# Shaping a minibinder against a Sphingomonas DUF4440 protein

The target is a DUF4440 domain-containing protein from Sphingomonas, possibly just one domain of it. The site spans several strands, the helices beside them and some proline-bearing loops.

Target sequence: MRSWYIVVGLALLAGPASAQGSSDPAVLKLVQSFNDARNRFDAKALDGLLAADYIEVSPRGEIDRRPEVLTFYAPEKASQVPPMSFQTQDVRRHGDSAIVIGSVDYTLPSPNGGTVTRSVRVTYVEQRVDREWKMVSVQYTGIQPPKPAS

Starting minibinder, 66 residues: NKKKAKKKFRRFLKREGFEDYEEAEELFDEFWEEDEDDEDEDYDDEQLKRFFKSLLVLLKRIFRIR

Computed backbone of the complex, before any changes:
């Protein structure tokens, strides 16, 4: 068995299903449902969206697994959340695996009046399990200012 | 001023049971926009409360800081 793994990786990058504007509505719907359930603190809905071995990486590099995430989003912990918007930047699908790259913008009230907006880059890793797309992993990465190249 | 607001934020965090004050205060610093002329500004208490609650949501949901 030689380096056909590399060829398979290239085929994943060539992911024709992801590129053409399009969509894979089920893949993108999972991202929307995932974000909506977290905004509503709907741990039951979230439980149905996560893979059994779900893992999440925070912007600070902390790792949370299924029990920590579901406890965090329990309905009794619900609070107002800042308005947030999601923008898709790339969708890559190969068979039963998908990666969605996007950004989430959060808008906070400024203490001086007005608002402050901050963004994070988000990687969503999805797998189809028993004909349903499940969220396998999500990673949040801070978006750095572009200026400090030195 | 920012020092007074940050002290109020720490008290707010204590009431919420939050323990990681250093990381929370770093996020406070990142989102606190000071105007050049605001060293002695009176802050609206309601705007401060909304700001504190929004930071707490970010700490818990997005940044996962305790």
């Amino acid at each position: 068995m030689r380096s056909w793994y590399i060829v398979v990786g290239l085929a994943l990058l060539a992911g024709p299903a992801s590129a053409q504007g399009s969509s894979d509505p089920a893949v993108l719907k999972l991202v929307q449902s995932f974000n909506d359930a977290r905004n509503r603190f709907d741990a039951k809905a979230l439980d149905g969206l996560l893979a059994a071995d779900y893992i999440e990486v925070s912007p600070r590099g902390e790792i949370d697994r299924r029990p920590e995430v579901l406890t965090f989003y329990a309905p009794e912990k619900a609070s107002q959340v800042p308005p947030m918007s999601f923008q898709t930047q790339d969708v890559r699908r190969h068979g039963d695996s998908a990666i969605v790259i996007g950004s989430v913008d959060y808008t906070l009230p400024s203490p001086n009046g007005g608002t402050v907006t901050r963004s994070v880059r988000v990687t969503y890793v999805e797998q189809r399990v028993d004909r349903e797309w499940k969220m396998v992993s999500v990673q949040y990465t801070g978006i750095q200012p572009p200026k400090p190249a030195s | 001023n920012k020092k007074k607001a940050k002290k109020k934020f720490r008290r707010f965090l204590k009431r919420e049971g939050f323990e990681d004050y250093e990381e929370a205060e770093e996020l406070f610093d990142e989102f606190w926009e000071e105007d050049e002329d605001d060293e002695d500004e009176d802050y609206d208490d309601e705007q401060l409360k909304r700001f504190f609650k929004s930071l707490l949501v970010l700490l818990k949901r997005i940044f996962r800081i305790r």

Every structure here, and every gain, loss or tie, is computed rather than measured. Each step mutates the current lead, the best design so far, and is compared with it.

## The binder's second helix and following loop

Step 1 is F31T, in the second helix. The starting design has no reliable pose, so Phe31 has no assignable partners. The mutation is predicted to improve binding and is kept. Thr31 rests against the target's Val116, suggesting that a compact side chain suits this strand surface.

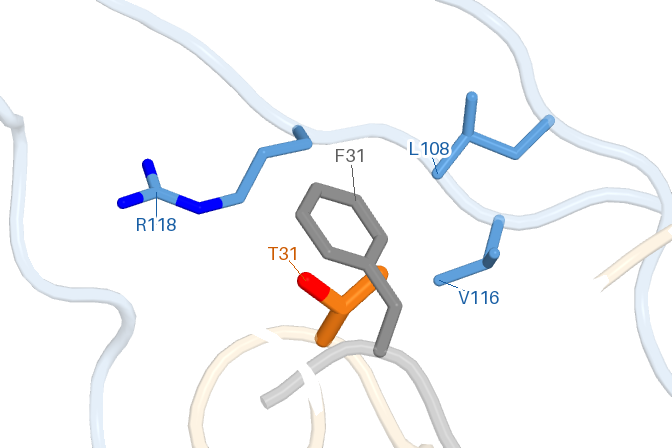
F31T near the target's Leu108, Val116 and Arg118, with the old side chain gray, the new one orange and target residues blue. Dashes in these pictures mark polar contacts in a single prediction; some don't hold up in repeat predictions, and the text doesn't count them.

Next comes E41S, at a loop glutamate that only grazes the target's Asn112. It is predicted to be harmless but no help, and the current lead stands. Ser41 finds no lasting partner, so this position probably contributes little.

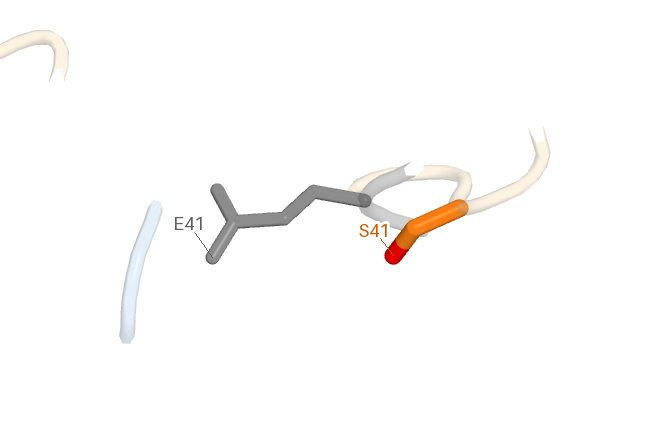
E41S, with the old binder laid onto the new pose and no target residue close enough to draw.

## The third helix and its surroundings

Step 3 tries R61K. The binder's Arg61 lies against the target's Phe41 and Phe72 and hydrogen-bonds with Tyr73, Lys77 and Ser79. Predicted binding hardly changes, and arginine stays. Lys61 retains only Phe41 and the backbone bond to Tyr73, which implies that arginine's extra contacts are worth little.

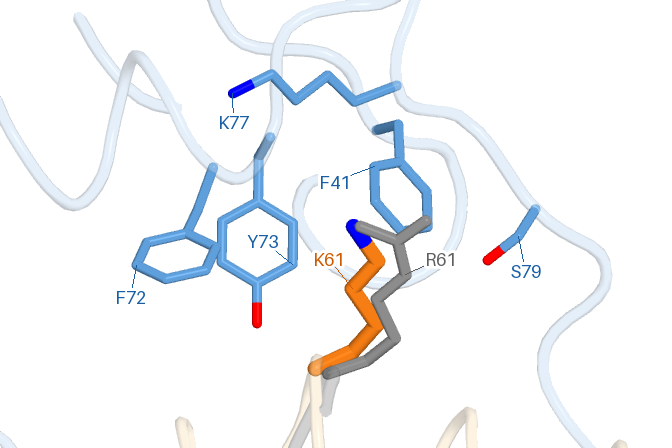
R61K with the target's Phe41, Phe72, Tyr73, Lys77 and Ser79.

Step 4 combines T31Q + R50M + F51Y + R66M. The binder's Thr31, Arg50 and Phe51 touch the target's Val116, Pro109 and Pro111 respectively, while Arg66 has no regular partner. The set is predicted to be harmful and is dropped. The variant has no dependable pose, so contacts cannot explain the loss, and no single mutation can be blamed.

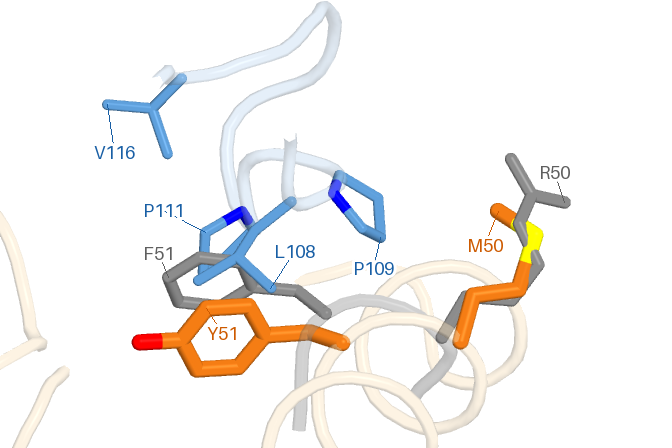
F51Y and R50M with the target's Leu108, Pro109, Pro111 and Val116.

R61M, in step 5, again replaces the arginine lying against the target's Phe41 and Phe72. This design is predicted to bind far more tightly and becomes the current lead. Met61 nestles against the target's Phe72, Tyr73 and Val81, with a backbone hydrogen bond to Arg38. Nearby, the binder's Leu55 and Val57 gain the target's Leu108 and Ser79, and Leu58 trades Arg118 for Pro82. Arginine and lysine both bring charge into an aromatic pocket; flexible, uncharged methionine can probably fill it without the cost of shedding water from a charge.

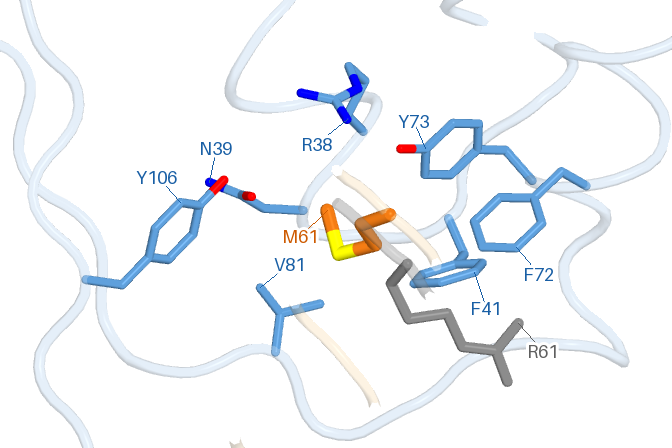
R61M among the target's Arg38, Asn39, Phe41, Phe72, Tyr73, Val81 and Tyr106.

Step 6 makes K6R + Y43V + S54A + L58V. Lys6, in the first helix, has no persistent contact. The loop residue Tyr43 touches the target's Pro111, Ser54 meets Leu108 and Pro109, and Leu58 meets Pro82, Tyr106 and Leu108. Together these mutations are predicted to boost binding, and all are carried forward.

Arg6 remains unengaged, while Val43, Ala54 and Val58 keep the target's Pro111, Pro109 and Tyr106 respectively. The second helix also rearranges its contacts: Glu30 and Thr31 gain backbone hydrogen bonds to the target's Arg118, while Glu30's salt bridge and Thr31's contact with Val116 disappear. Smaller side chains may let the binder settle better, but no mutation can be credited alone.

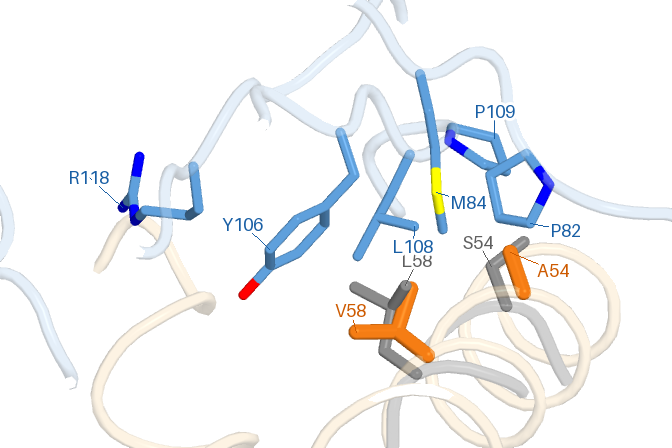
L58V and S54A with the target's Pro82, Met84, Tyr106, Leu108, Pro109 and Arg118.

## Around the target's Pro111, Val116 and Arg118

E30D, step 7, shortens a second-helix glutamate that touches the target's Pro145 and makes a backbone hydrogen bond to Arg118. The predicted effect is neutral, so glutamate remains. Asp30 preserves both interactions, as is reasonable when the hydrogen bond does not use the side chain.

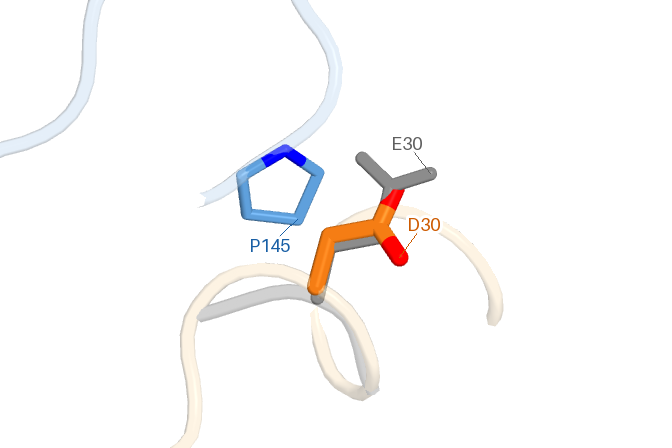
E30D beside the target's Pro145.

Step 8 is D35I, at a loop aspartate with no consistent target contact. The mutation is predicted to be helpful and joins the current lead. Ile35 packs against the target's Pro111 and Val116, so the likely benefit is nonpolar surface covered by a previously idle position. The binder's Glu30 also regains its salt bridge with the target's Arg118, and Thr31 packs against Val116 and Arg118, though a few other contacts fade.

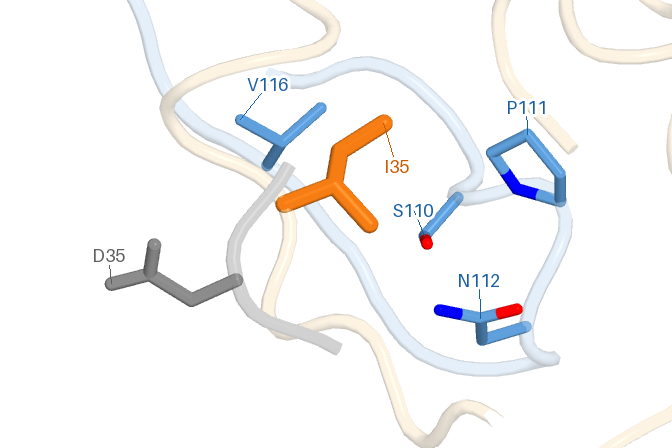
D35I near the target's Ser110, Pro111, Asn112 and Val116, with the old binder laid onto the new pose.

Step 9, I35W, enlarges that residue on the target's Pro111 and Val116. It is predicted to impair binding and is discarded. Trp35 reaches the same partners, but the binder's Thr31 loses its packing on the target's Arg118 and Glu36 its backbone bond to Asn112. The bulky ring may displace its neighbors.

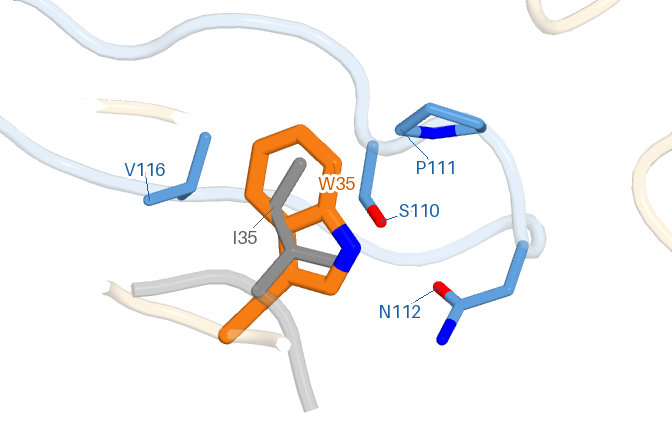
I35W with the target's Ser110, Pro111, Asn112 and Val116.

In step 10, E34I replaces a second-helix glutamate that forms a salt bridge with the target's Arg118 and touches Pro145. Binding is predicted to stay about level, so the mutation is not kept. Ile34 contacts the target's Val116, Pro145 and Pro146, and this packing perhaps offsets the lost charge pair.

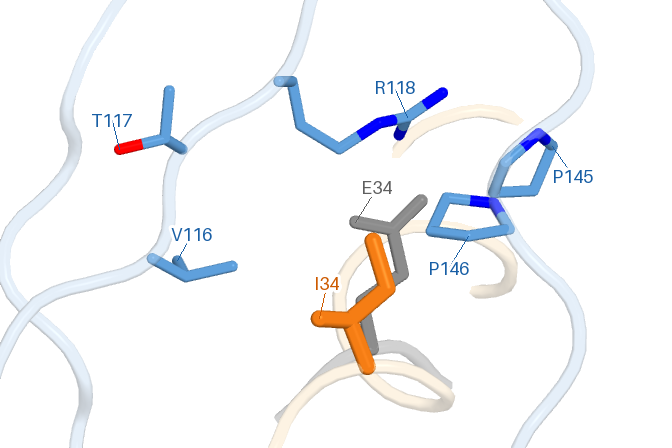
E34I with the target's Val116, Thr117, Arg118, Pro145 and Pro146.

Step 11 tests T31E, where threonine sits against the target's Val116 and Arg118. The variant is predicted to bind much more weakly and is set aside. Yet Glu31 forms a salt bridge with the target's Arg118 and a hydrogen bond to Tyr106. It leaves Val116, and partly burying a carboxylate may cost more than these bonds repay. With phenylalanine also faring worse than threonine, the position seems to favor something small and uncharged.

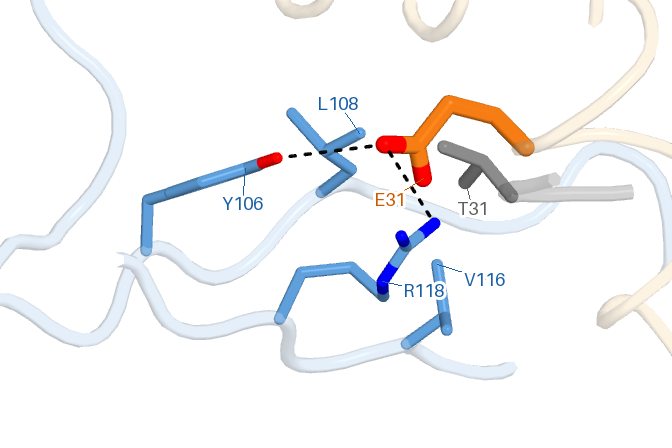
T31E with the target's Tyr106, Leu108, Val116 and Arg118.

## The binder's long loop and third helix

Step 12 brings I35Q + E36S + K60L + F63V. In the loop, Ile35 covers the target's Pro111 and Val116, and Glu36 bonds through its backbone to Asn112. In the third helix, Lys60 touches the target's Phe72 and Phe63 touches Pro59. The combination is predicted to diminish binding sharply and is rejected.

Gln35 merely brushes the target's Asn112, and Ser36 disengages. Leu60 keeps Phe72, while Val63 shifts to Arg60 and a backbone bond with Ser58. The binder's Gln47 and Phe51 also lose the target's Pro111 and Leu108 respectively. Weakened nonpolar packing around Pro111 is a plausible cause, although the mutations' effects cannot be separated.

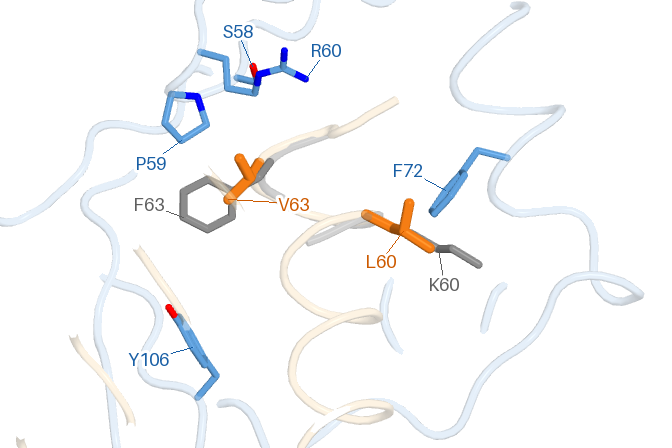
F63V and K60L with the target's Ser58, Pro59, Arg60, Phe72 and Tyr106.

I35V, step 13, trims a carbon from the isoleucine on the target's Pro111 and Val116. Weaker binding is predicted, so isoleucine stays. Val35 touches the same residues, while the binder's Val58 loses the target's Pro82. Valine may underfill a spot that tryptophan overfills.

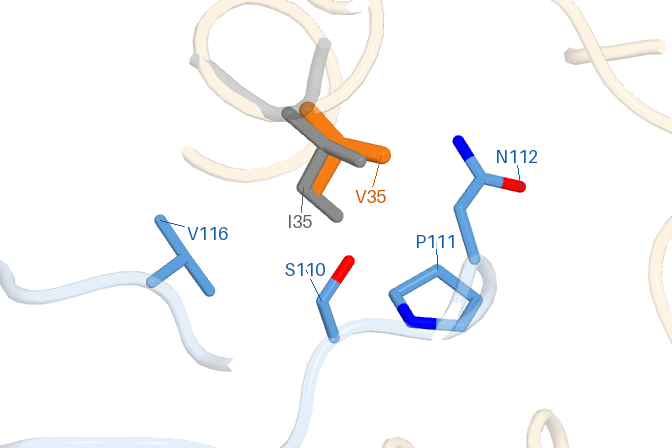
I35V with the target's Ser110, Pro111, Asn112 and Val116.

Step 14 is F63W, at the ring resting on the target's Pro59. It is predicted to make little difference and is not adopted. Trp63 keeps Pro59 and adds the target's Tyr106 and a backbone bond to Ser58. There is apparently room for a larger ring, but changes elsewhere, including Thr31 losing the target's Arg118, may cancel any benefit.

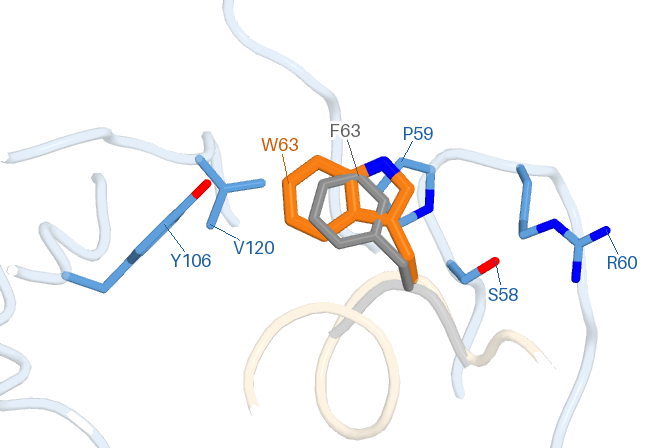
F63W with the target's Ser58, Pro59, Arg60, Tyr106 and Val120.

D37I, in step 15, replaces a loop aspartate that has no settled partner. The prediction is essentially a tie, leaving the current lead in place. Ile37 reaches the target's Pro111 and Asn112; the contacts do not explain why this brings no gain.

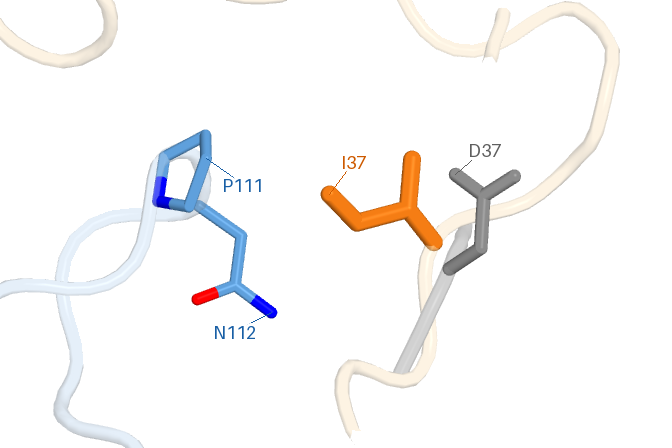
D37I beside the target's Pro111 and Asn112.

Step 16, E36D, shortens the loop glutamate whose backbone bonds to the target's Asn112. It is predicted to be harmless, without benefit, and is left out. Asp36 makes the same bond, so side-chain length probably matters little.

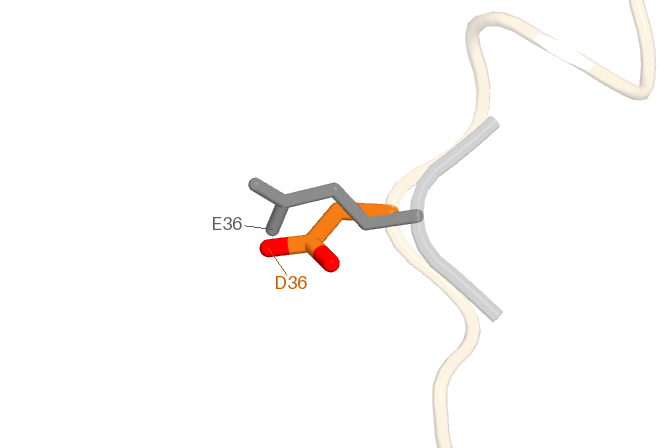
E36D, with no target residue close enough to draw.

Step 17 makes L55F, at a third-helix leucine that only skims the target's Leu108. Predicted binding is about the same, and leucine is retained. Phe55 packs properly against Leu108, but the binder's Thr31 loses the target's Val116, possibly an even trade.

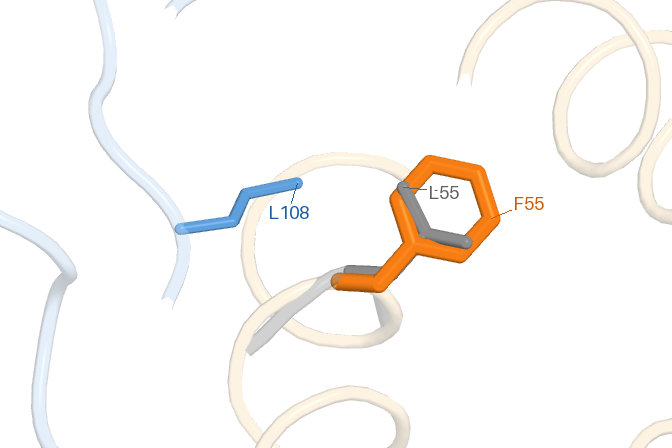
L55F beside the target's Leu108.

## The whole interface

The best design is the lead from step 8, carrying K6R + F31T + D35I + Y43V + S54A + L58V + R61M. It has a confidently modelled interface and is predicted to bind far more tightly than the start.

Final sequence: NKKKARKKFRRFLKREGFEDYEEAEELFDETWEEIEDDEDEDVDDEQLKRFFKALLVVLKMIFRIR

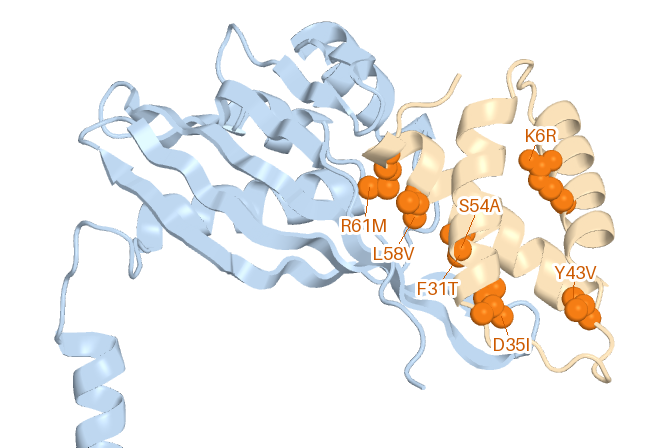
The final complex, with the target pale blue, the binder pale orange and side chains that differ from the start as orange spheres.

The predictions favor nonpolar side chains of well-matched size. Binder position 61 does best with uncharged methionine among the target's Phe41, Phe72, Tyr73, Val81 and Met84. Position 35 prefers isoleucine against the target's Pro111 and Val116, and position 31 prefers compact threonine against Val116 and Arg118.

The binder's Trp32, Val43, Leu48 and Phe51 further enclose the target's Pro111, while Ala54, Val57, Val58 and Ile62 line the surface around its Pro109, Pro82 and Tyr106. Salt bridges join the binder's Glu30 and Glu34 to the target's Arg118, though Glu34's is replaceable, and the binder's Arg64 to the target's Asp64.

The predictions argue against positive charge at binder position 61, a bulky ring or glutamate at 31, and a larger, smaller or charged residue at 35. Extra contacts alone, as at 37, 55 and 63, are no assurance of tighter predicted binding.